Edits to a minibinder against a bacterial nucleotidyltransferase domain

The starting design is a 92-residue minibinder that lays the face of a β-sheet against a bacterial polymerase beta nucleotidyltransferase domain-containing protein. Nothing here has been assayed: the structures and all effects on binding are computed predictions.

Target sequence: MPFGLSETTVRTIHTIFQQHPAIDQVIIYGSRAKGNYKQGSDIDLTLIGDALTHDDLLQIMHEINESSIPYLVDLSIFHDISDPAVREHIQRRGCVFYQKIT

Starting binder sequence: GLVVVEFKIKTPDRFKLIAYDEDDSPDDLIQAVYEIKERDGKKYVLAKIRPLNDPNAPVVIYEKEISESVIKDEKLLLDFFKGIVEQYIAEN

Structure prediction before any mutation:
């Protein structure tokens, strides 16, 4: 079970991302990427893609919230993150969660 | 009654509750994730509830109308969220 998430949960999130072609890659970070998560830990994700907009972020978050995904999901666009500590953590500890199929 | 293990406020509109029924084993933890939504001038809670320690268990979804007076009172809000978990336990 990757990152402590069921195959169904991962597949549901991947299906949402596949509907958004501006996403090139999604990085999971935080406890689930580090392996020190608890069963109820949040899912921390950052989106990578030069064409991503704030409207994309809002729509993707809406689709996640309307789905059957039973976790709190933290979603951001990587190139919009201003906090250097957050960027460094993602670069150092992040793992590829989703890669656009080409 | 429920024994609350964790109550997390992620945003003013998104919450997590982890609890167990005092009449059950404390290992039978339940996770509920909540979002407060608005439609047609009314507020609703969308709740997604599952057994915490079985990531493959079915997720049960509830949608309940909620008043502003409950939202603004943290004790009433927590009691409202606990009531949805109690319904989950009774039905599942």
């Amino acid at each position: 079970m990757p990152f402590g998430l069921s195959e169904t949960t991962v597949r549901t999130i991947h299906t949402i991302f596949q509907q958004h072609p501006a996403i090139d890659q999604v990085i999971i970070y935080g406890s689930r990427a580090k392996g020190n998560y608890k069963q109820g830990s949040d899912i921390d994700l950052t989106l990578i893609g030069d064409a991503l907009t704030h409207d994309d972020l809002l729509q993707i978050m809406h689709e996640i919230n309307e789905s059957s995904i039973p976790y709190l999901v933290d979603l951001s666009i990587f190139h919009d993150i201003s906090d250097p500590a957050v960027r460094e953590h993602i670069q150092r500890r992040g793992c590829v969660f989703y890669q656009k199929i080409t | 009654g429920l024994v609350v293990v964790e109550f997390k406020i992620k945003t003013p509109d998104r919450f997590k509750l982890i609890a167990y029924d005092e009449d059950d084993s404390p290992d039978d933890l339940i996770q509920a994730v909540y979002e407060i939504k608005e439609r047609d001038g009314k507020k609703y809670v969308l709740a997604k509830i599952r057994p915490l320690n079985d990531p493959n268990a079915p997720v049960v979804i509830y949608e309940k109308e909620i008043s502003e007076s409950v939202i603004k009172d943290e004790k009433l809000l927590l009691d409202f969220f606990k009531g949805i978990v109690e319904q989950y336990i009774a039905e599942n």

The sheet covers a target loop, Ser67 to Leu72, and the end of the preceding helix. Binder residues Gln31, Val33, Lys48, Arg50, Val59 and Ile61 meet this loop, while Glu35 and Lys37 face the helix. The binder's Lys8, Lys10 and Lys16 lie by the target's acidic Asp42, with Lys10 also reaching target Asp74. Each candidate is made from, and compared with, the parent sequence, meaning the best design up to that point.

1. The predicted outcome of K8R, L46A and K48T together is a large loss of binding. In the parent, binder Lys8 forms a salt bridge with target Asp42, Leu46 only grazes the target, and Lys48 hydrogen-bonds to the target backbone at Ile64, Asn65, Ser67 and Ile69. The candidate cannot be placed reliably on the target. Threonine is probably too short to replace Lys48, but the edits' effects cannot be separated here.

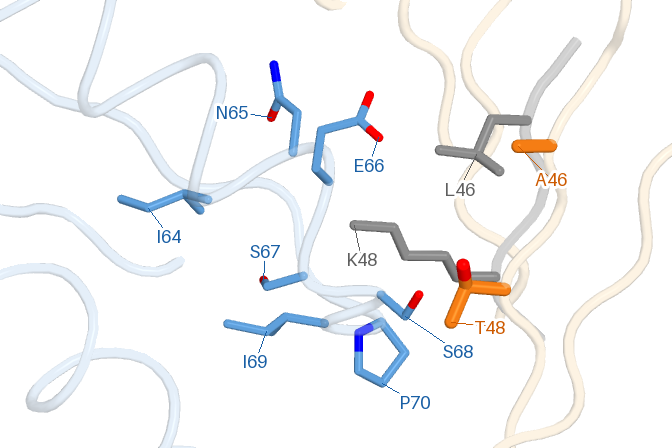
K48T and L46A beside target residues Ile64 to Pro70, with old side chains in gray, new ones in orange and the target in blue. The close-ups each come from a single predicted structure, whose polar contacts are dashed; the discussion ignores those that don't recur across predictions.

2. If L46Q goes ahead, the parent sequence is expected to remain the better binder. Glutamine, like leucine, only brushes target Asn65. Nearby, binder Lys48 loses its packing against target Pro70, and binder Arg50 its hydrogen bond to the backbone of target Gln39. The cost may therefore be indirect, through the way this strand sits.

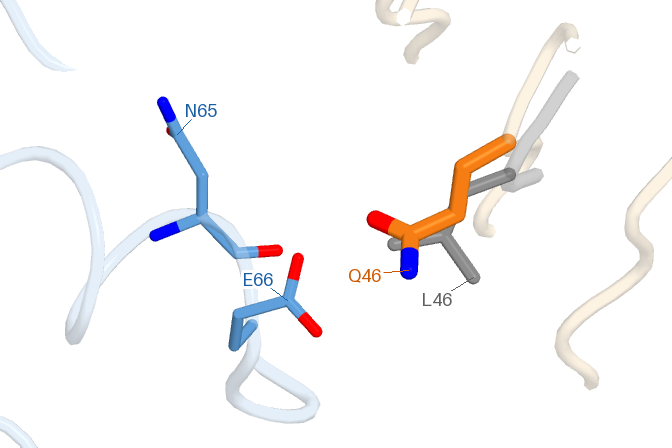
L46Q with target Asn65 and Glu66.

3. The candidate carrying R14I, F15P and E35D is compared with the parent sequence, and its predicted binding is far worse. No dependable bound arrangement emerges. The parent's Arg14 hydrogen-bonds to the backbone of target Val73, and its Glu35 to target Asn65. Both bonds are at risk, and proline tends to disrupt a β-strand, so any of the edits could contribute.

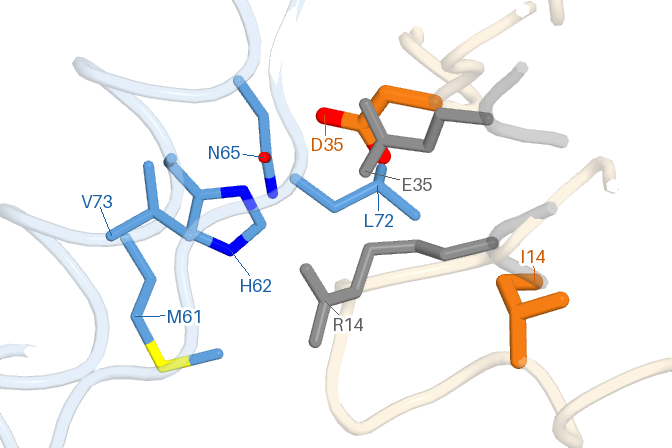
E35D and R14I with target Met61, His62, Asn65, Leu72 and Val73.

4. The K37M edit leaves predicted affinity about the same. Binder Lys37 forms a salt bridge with target Glu66, which methionine hardly contacts, while binder Lys48 gains packing against target Ser67. The bridge appears dispensable in this setting, but with no gain the edit is not kept.

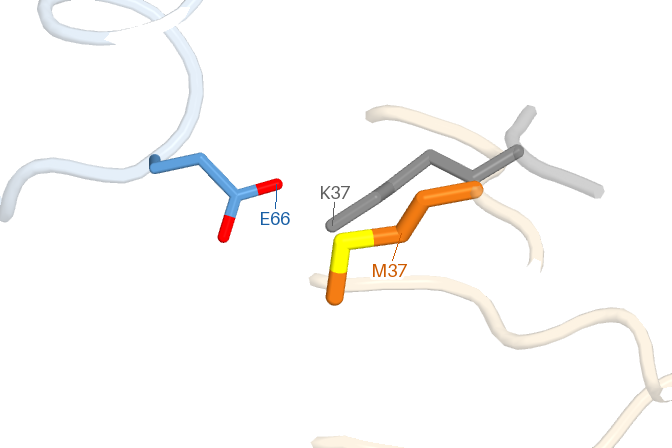
K37M with target Glu66.

5. The computed outcome of K48E is a large loss of binding. The parent's Lys48 bonds to the target backbone where the helix ends, a place where exposed carbonyl oxygens favor a positive hydrogen-bond donor. Glutamate offers the opposite charge and no donor, which probably explains why the candidate finds no convincing position on the target.

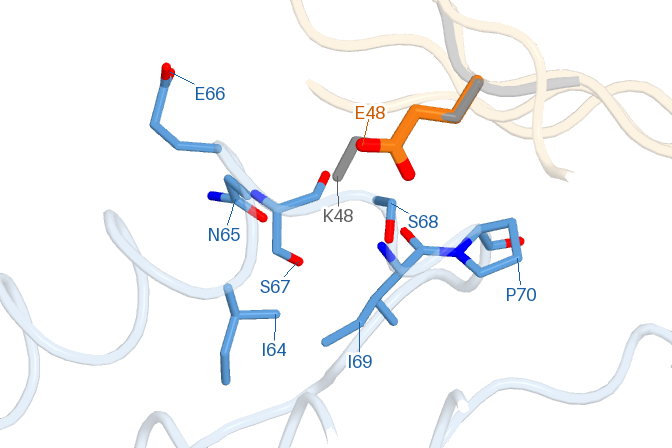
K48E laid onto the parent's pose, with target residues Ile64 to Pro70.

6. If K8R is made alone, the parent sequence is predicted to stay ahead as a binder. Arginine keeps the salt bridge that lysine makes with target Asp42, so the contacts do not explain the loss. Conserving the charge does not make the two interchangeable here.

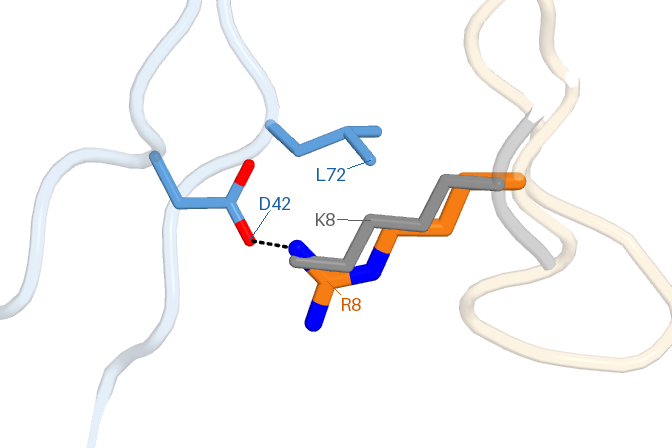
K8R with target Asp42 and Leu72.

7. The F15Y candidate is weighed against the parent sequence, and its modelled binding is worse. Either ring has only marginal contact with target Leu72, and the interface gives no clear reason why the added hydroxyl should matter.

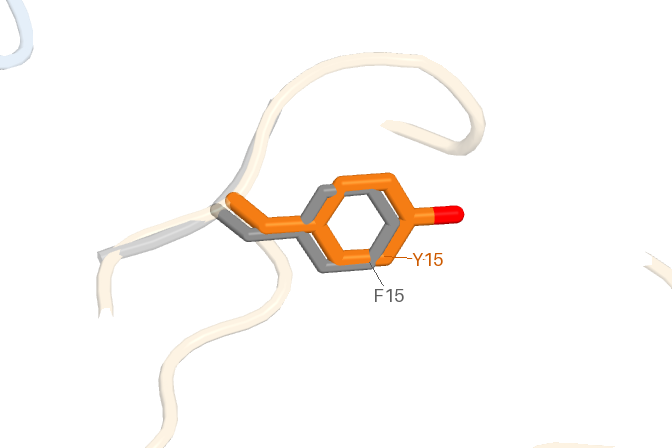
F15Y, with no target residue near enough to be drawn.

8. The I61V edit lowers predicted affinity. Ile61, on the binder's fifth strand, rests against target Ser68, whereas valine makes no lasting contact with the target. Both residues suit a strand, so the likely cause is the reach lost with one carbon.

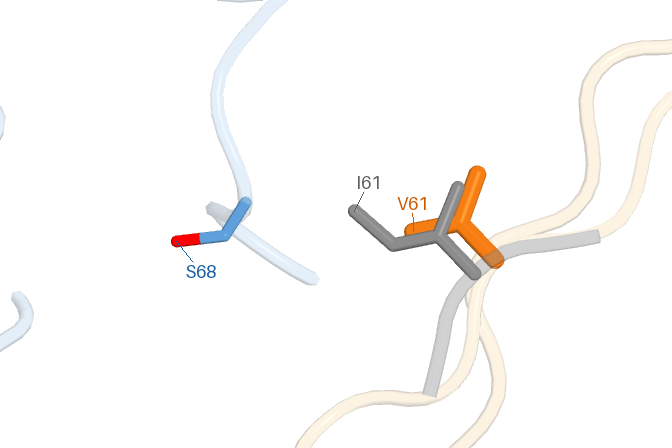
I61V with target Ser68.

9. The expected outcome of R14Y, K16T and K37R together is a large loss of binding. The candidate has no trustworthy placement. In the parent, Arg14 bonds to the backbone of target Val73 and Lys37 pairs with target Glu66. Binder Lys16 bonds to the backbone of target Gly40, pairs with target Asp42 and lies against target Leu72. Shortening it is a plausible cause, though the other edits may share the blame.

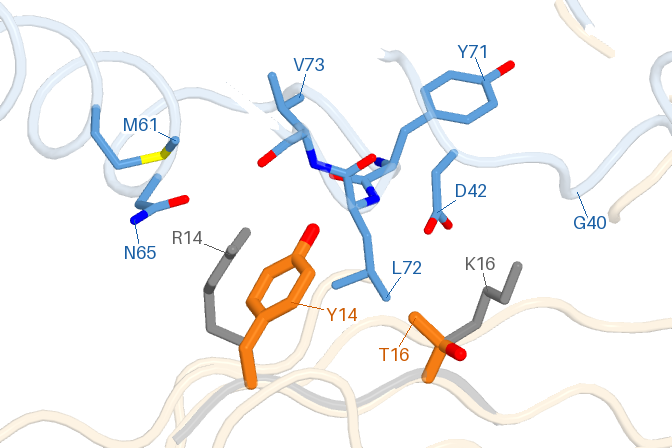
R14Y and K16T laid onto the parent's pose, with target residues including Gly40, Asp42, Leu72 and Val73.

10. If R50I goes ahead, the parent sequence is predicted to be outperformed by a wide margin. Arg50, on the binder's fourth strand, hydrogen-bonds to the target's Gln39 backbone and Tyr71, and packs against its Pro70 and Tyr71. Isoleucine gives up the hydrogen bonds but keeps the Pro70 contact, and binder Leu52 now settles against target Gly40. A compact hydrophobic side chain may suit these rings better than a flexible, charged one that is costly to remove from water. This candidate becomes the parent sequence.

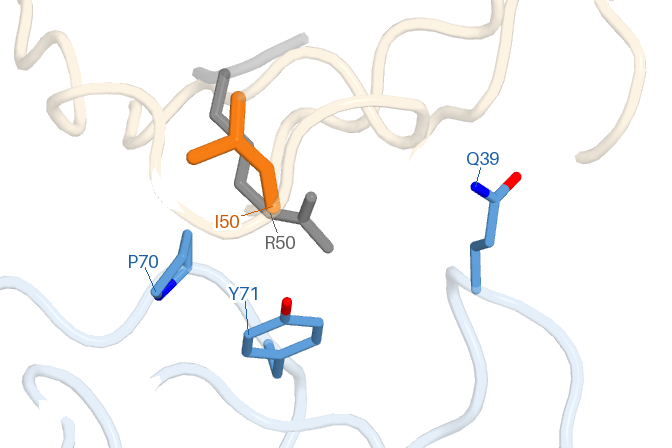
R50I with target Gln39, Pro70 and Tyr71.

11. The candidate with E35Y, P55E and A57S is set against the new parent sequence, and its computed binding is better. Binder Glu35 sits near the like-charged target Glu66; tyrosine removes that charge and packs against target Asn65. In a binder loop, Pro55 touches target Met1, whereas Glu55 meets target Gln39 and hydrogen-bonds to target Tyr71. Binder position 57 has no stable contact either way. Binder Lys48 also gains backbone bonds to target Ile64 and Ile69, while losing packing against target Ser68. No single edit can be credited from this comparison, and all three are carried forward.

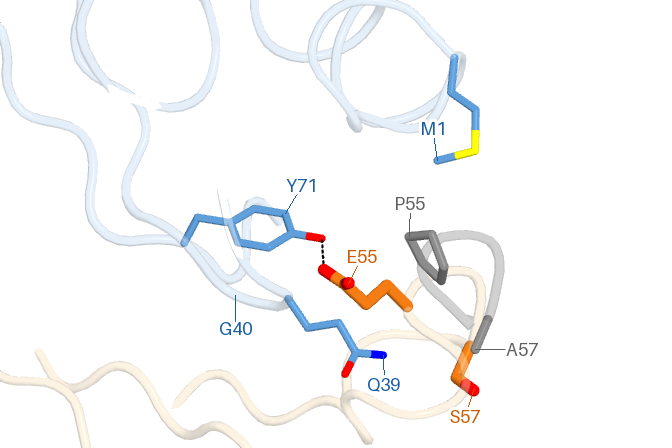
P55E and A57S with target Met1, Gln39, Gly40 and Tyr71.

12. The V33Y edit severely compromises predicted affinity. Val33, on the binder's third strand, fits against target Pro70, Tyr71 and Leu72. With tyrosine there, no reliable complex is found, suggesting that this central spot has no room for a large ring.

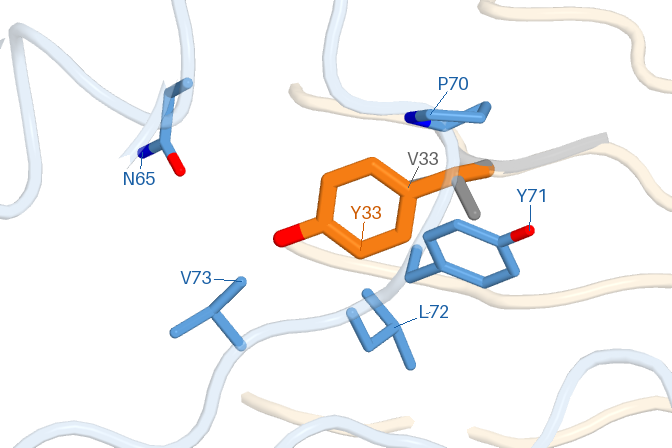
V33Y laid onto the parent's pose, with target Asn65 and Pro70 to Val73.

13. The modelled outcome of K16G is a large loss of binding. Glycine loses the lysine's bond to the backbone of target Gly40, its salt bridge with target Asp42 and nearly all its contact with target Leu72. Binder Glu55 also slips off target Gln39, and extra packing by binder Lys48 does not compensate. Glycine may weaken the strand as well.

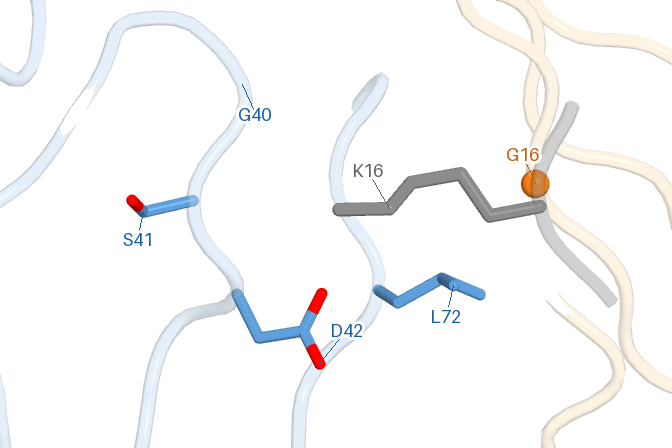
K16G with target Gly40, Ser41, Asp42 and Leu72.

14. If K48L goes ahead, the parent sequence is expected to be much the better binder. Leucine packs against target Ser68 and Pro70, but its side chain cannot make lysine's hydrogen bonds to the target backbone. Binder Val33, Glu55 and Ile61 lose packing too. Hydrophobic contact seems a poor substitute for polar bonds at this helix end.

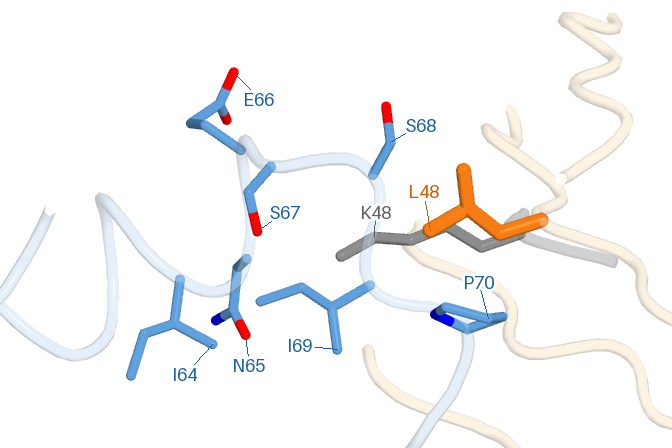
K48L with target residues Ile64 to Pro70.

15. The K48Q candidate is compared with the parent sequence, and its predicted binding is far worse. Glutamine keeps the backbone bond to target Ser67 and touches target Ser68 and Pro70, but the bonds to target Ile64, Asn65 and Ile69 disappear. Binder Ile50 and Glu55 also lose contacts with target Tyr71. A neutral donor is apparently not enough, which points to lysine's charge and reach together.

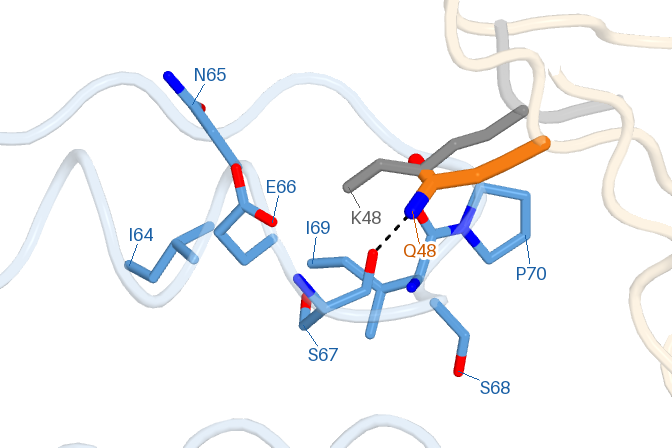
K48Q with target residues Ile64 to Pro70.

16. The V5K edit boosts predicted affinity. Neither residue at this position on the binder's first strand holds a contact with the target, so the effect is presumably indirect. Binder Lys8 gains packing against target Leu72, binder Gln31 a bond to the backbone of target Gly40, and binder Tyr35 contact with target Glu66. In exchange, binder Val33 leaves target Leu72 and binder Glu55 leaves target Gln39. Why these shifts occur is unclear. The edit joins the parent sequence.

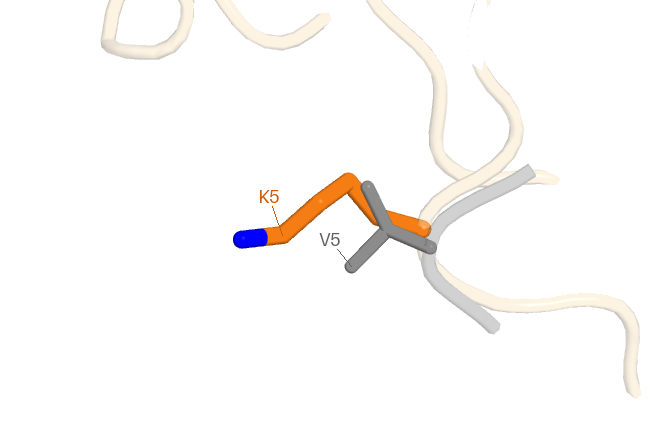
V5K, with no target residue near enough to be drawn.

17. The predicted outcome of K8M is a loss of binding. Binder Lys8 pairs with target Asp42 and lies along target Leu72, while methionine only skims both. The missing charge is a likely cause, although arginine's result in candidate 6 suggests that lysine's shape matters too.

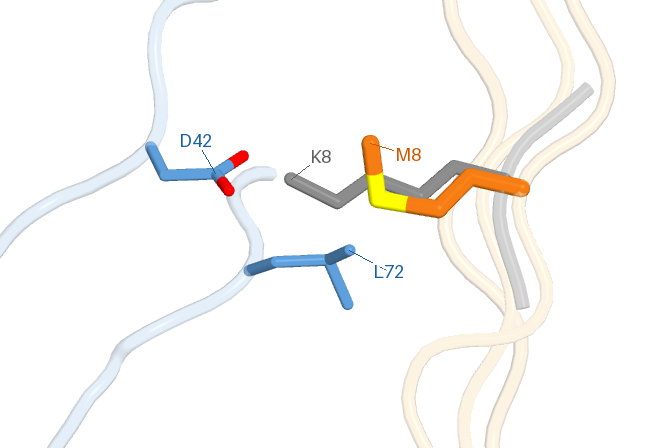
K8M with target Asp42 and Leu72.

18. If Y35F, I50R and S57A go ahead, the parent sequence is predicted to remain the better binder by far. Binder Phe35 keeps contact with target Asn65 but not Glu66, binder Arg50 hydrogen-bonds to target Tyr71 in place of packing against it, and position 57 still has no steady partner. Among mixed changes elsewhere, binder Gln31 loses its hold on target Gly40. Candidate 10 makes the returning arginine the main suspect, but the other edits are not tested alone.

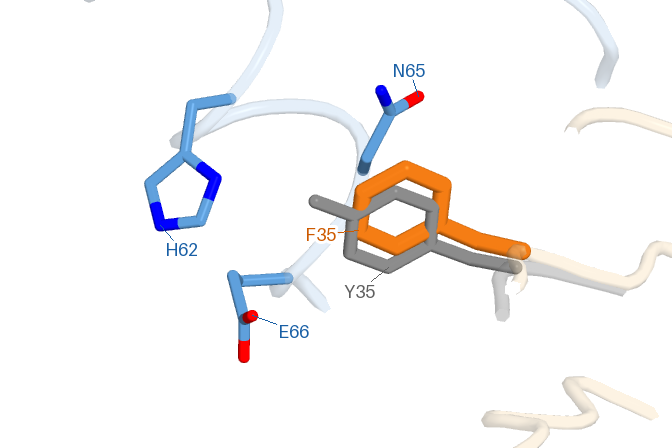
Y35F with target His62, Asn65 and Glu66.

19. The Y35E candidate is weighed against the parent sequence, and its computed binding is far worse. Glutamate still touches target Asn65, but replaces packing against target Glu66 with a nearby like charge. Binder Leu46 also loses contact with that residue, and binder Gln31 its bond to target Gly40. Repulsion is a reasonable explanation, and this reversal supports a role for tyrosine in the gain of candidate 11.

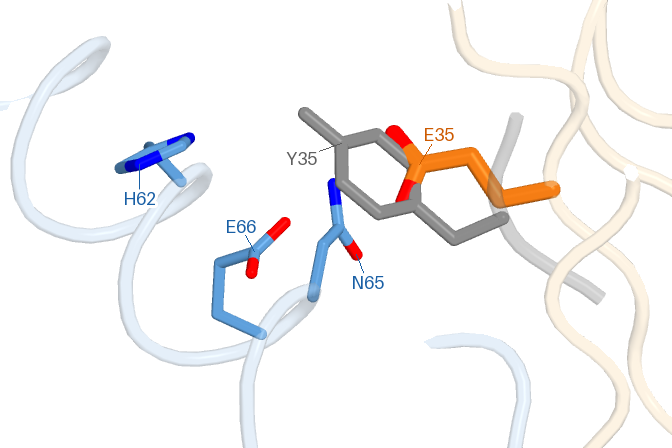
Y35E with target His62, Asn65 and Glu66.

The best design overall is candidate 16, which carries V5K, E35Y, R50I, P55E and A57S. It is predicted to bind far better than the starting design, and its interface is modelled with confidence.

Final binder sequence: GLVVKEFKIKTPDRFKLIAYDEDDSPDDLIQAVYYIKERDGKKYVLAKIIPLNDENSPVVIYEKEISESVIKDEKLLLDFFKGIVEQYIAEN

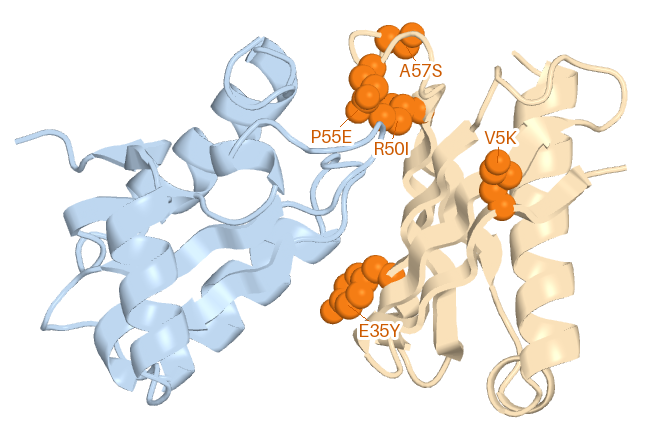
The whole final complex, with the target in pale blue, the binder in pale orange and the side chains that differ from the start as orange spheres.

Against this target, the predictions favor well-placed lysines around a compact hydrophobic center. Binder Lys48 bonds to the backbone at the end of the target helix, and acidic, hydrophobic and neutral polar replacements all fare far worse. Binder Lys16 and Lys8 pair with target Asp42 and rest against target Leu72; even arginine falls short at position 8. Over target Pro70 and Tyr71, the favored binder residues are branched and nonpolar, Val33 and Ile50, while binder Ile61 supplies the length to reach target Ser68.

Facing target Asn65 and Glu66, the predictions prefer tyrosine to glutamate at binder position 35, whereas the salt bridge from binder Lys37 appears optional. Positions with little or no direct contact count too: the binder does better with Lys5 than valine, Phe15 than tyrosine, and Leu46 than glutamine. The main things to avoid in the binder, on these predictions, are replacing Lys48, stripping the side chain from position 16, a bulky ring at 33, arginine at 50 and a negative charge at 35.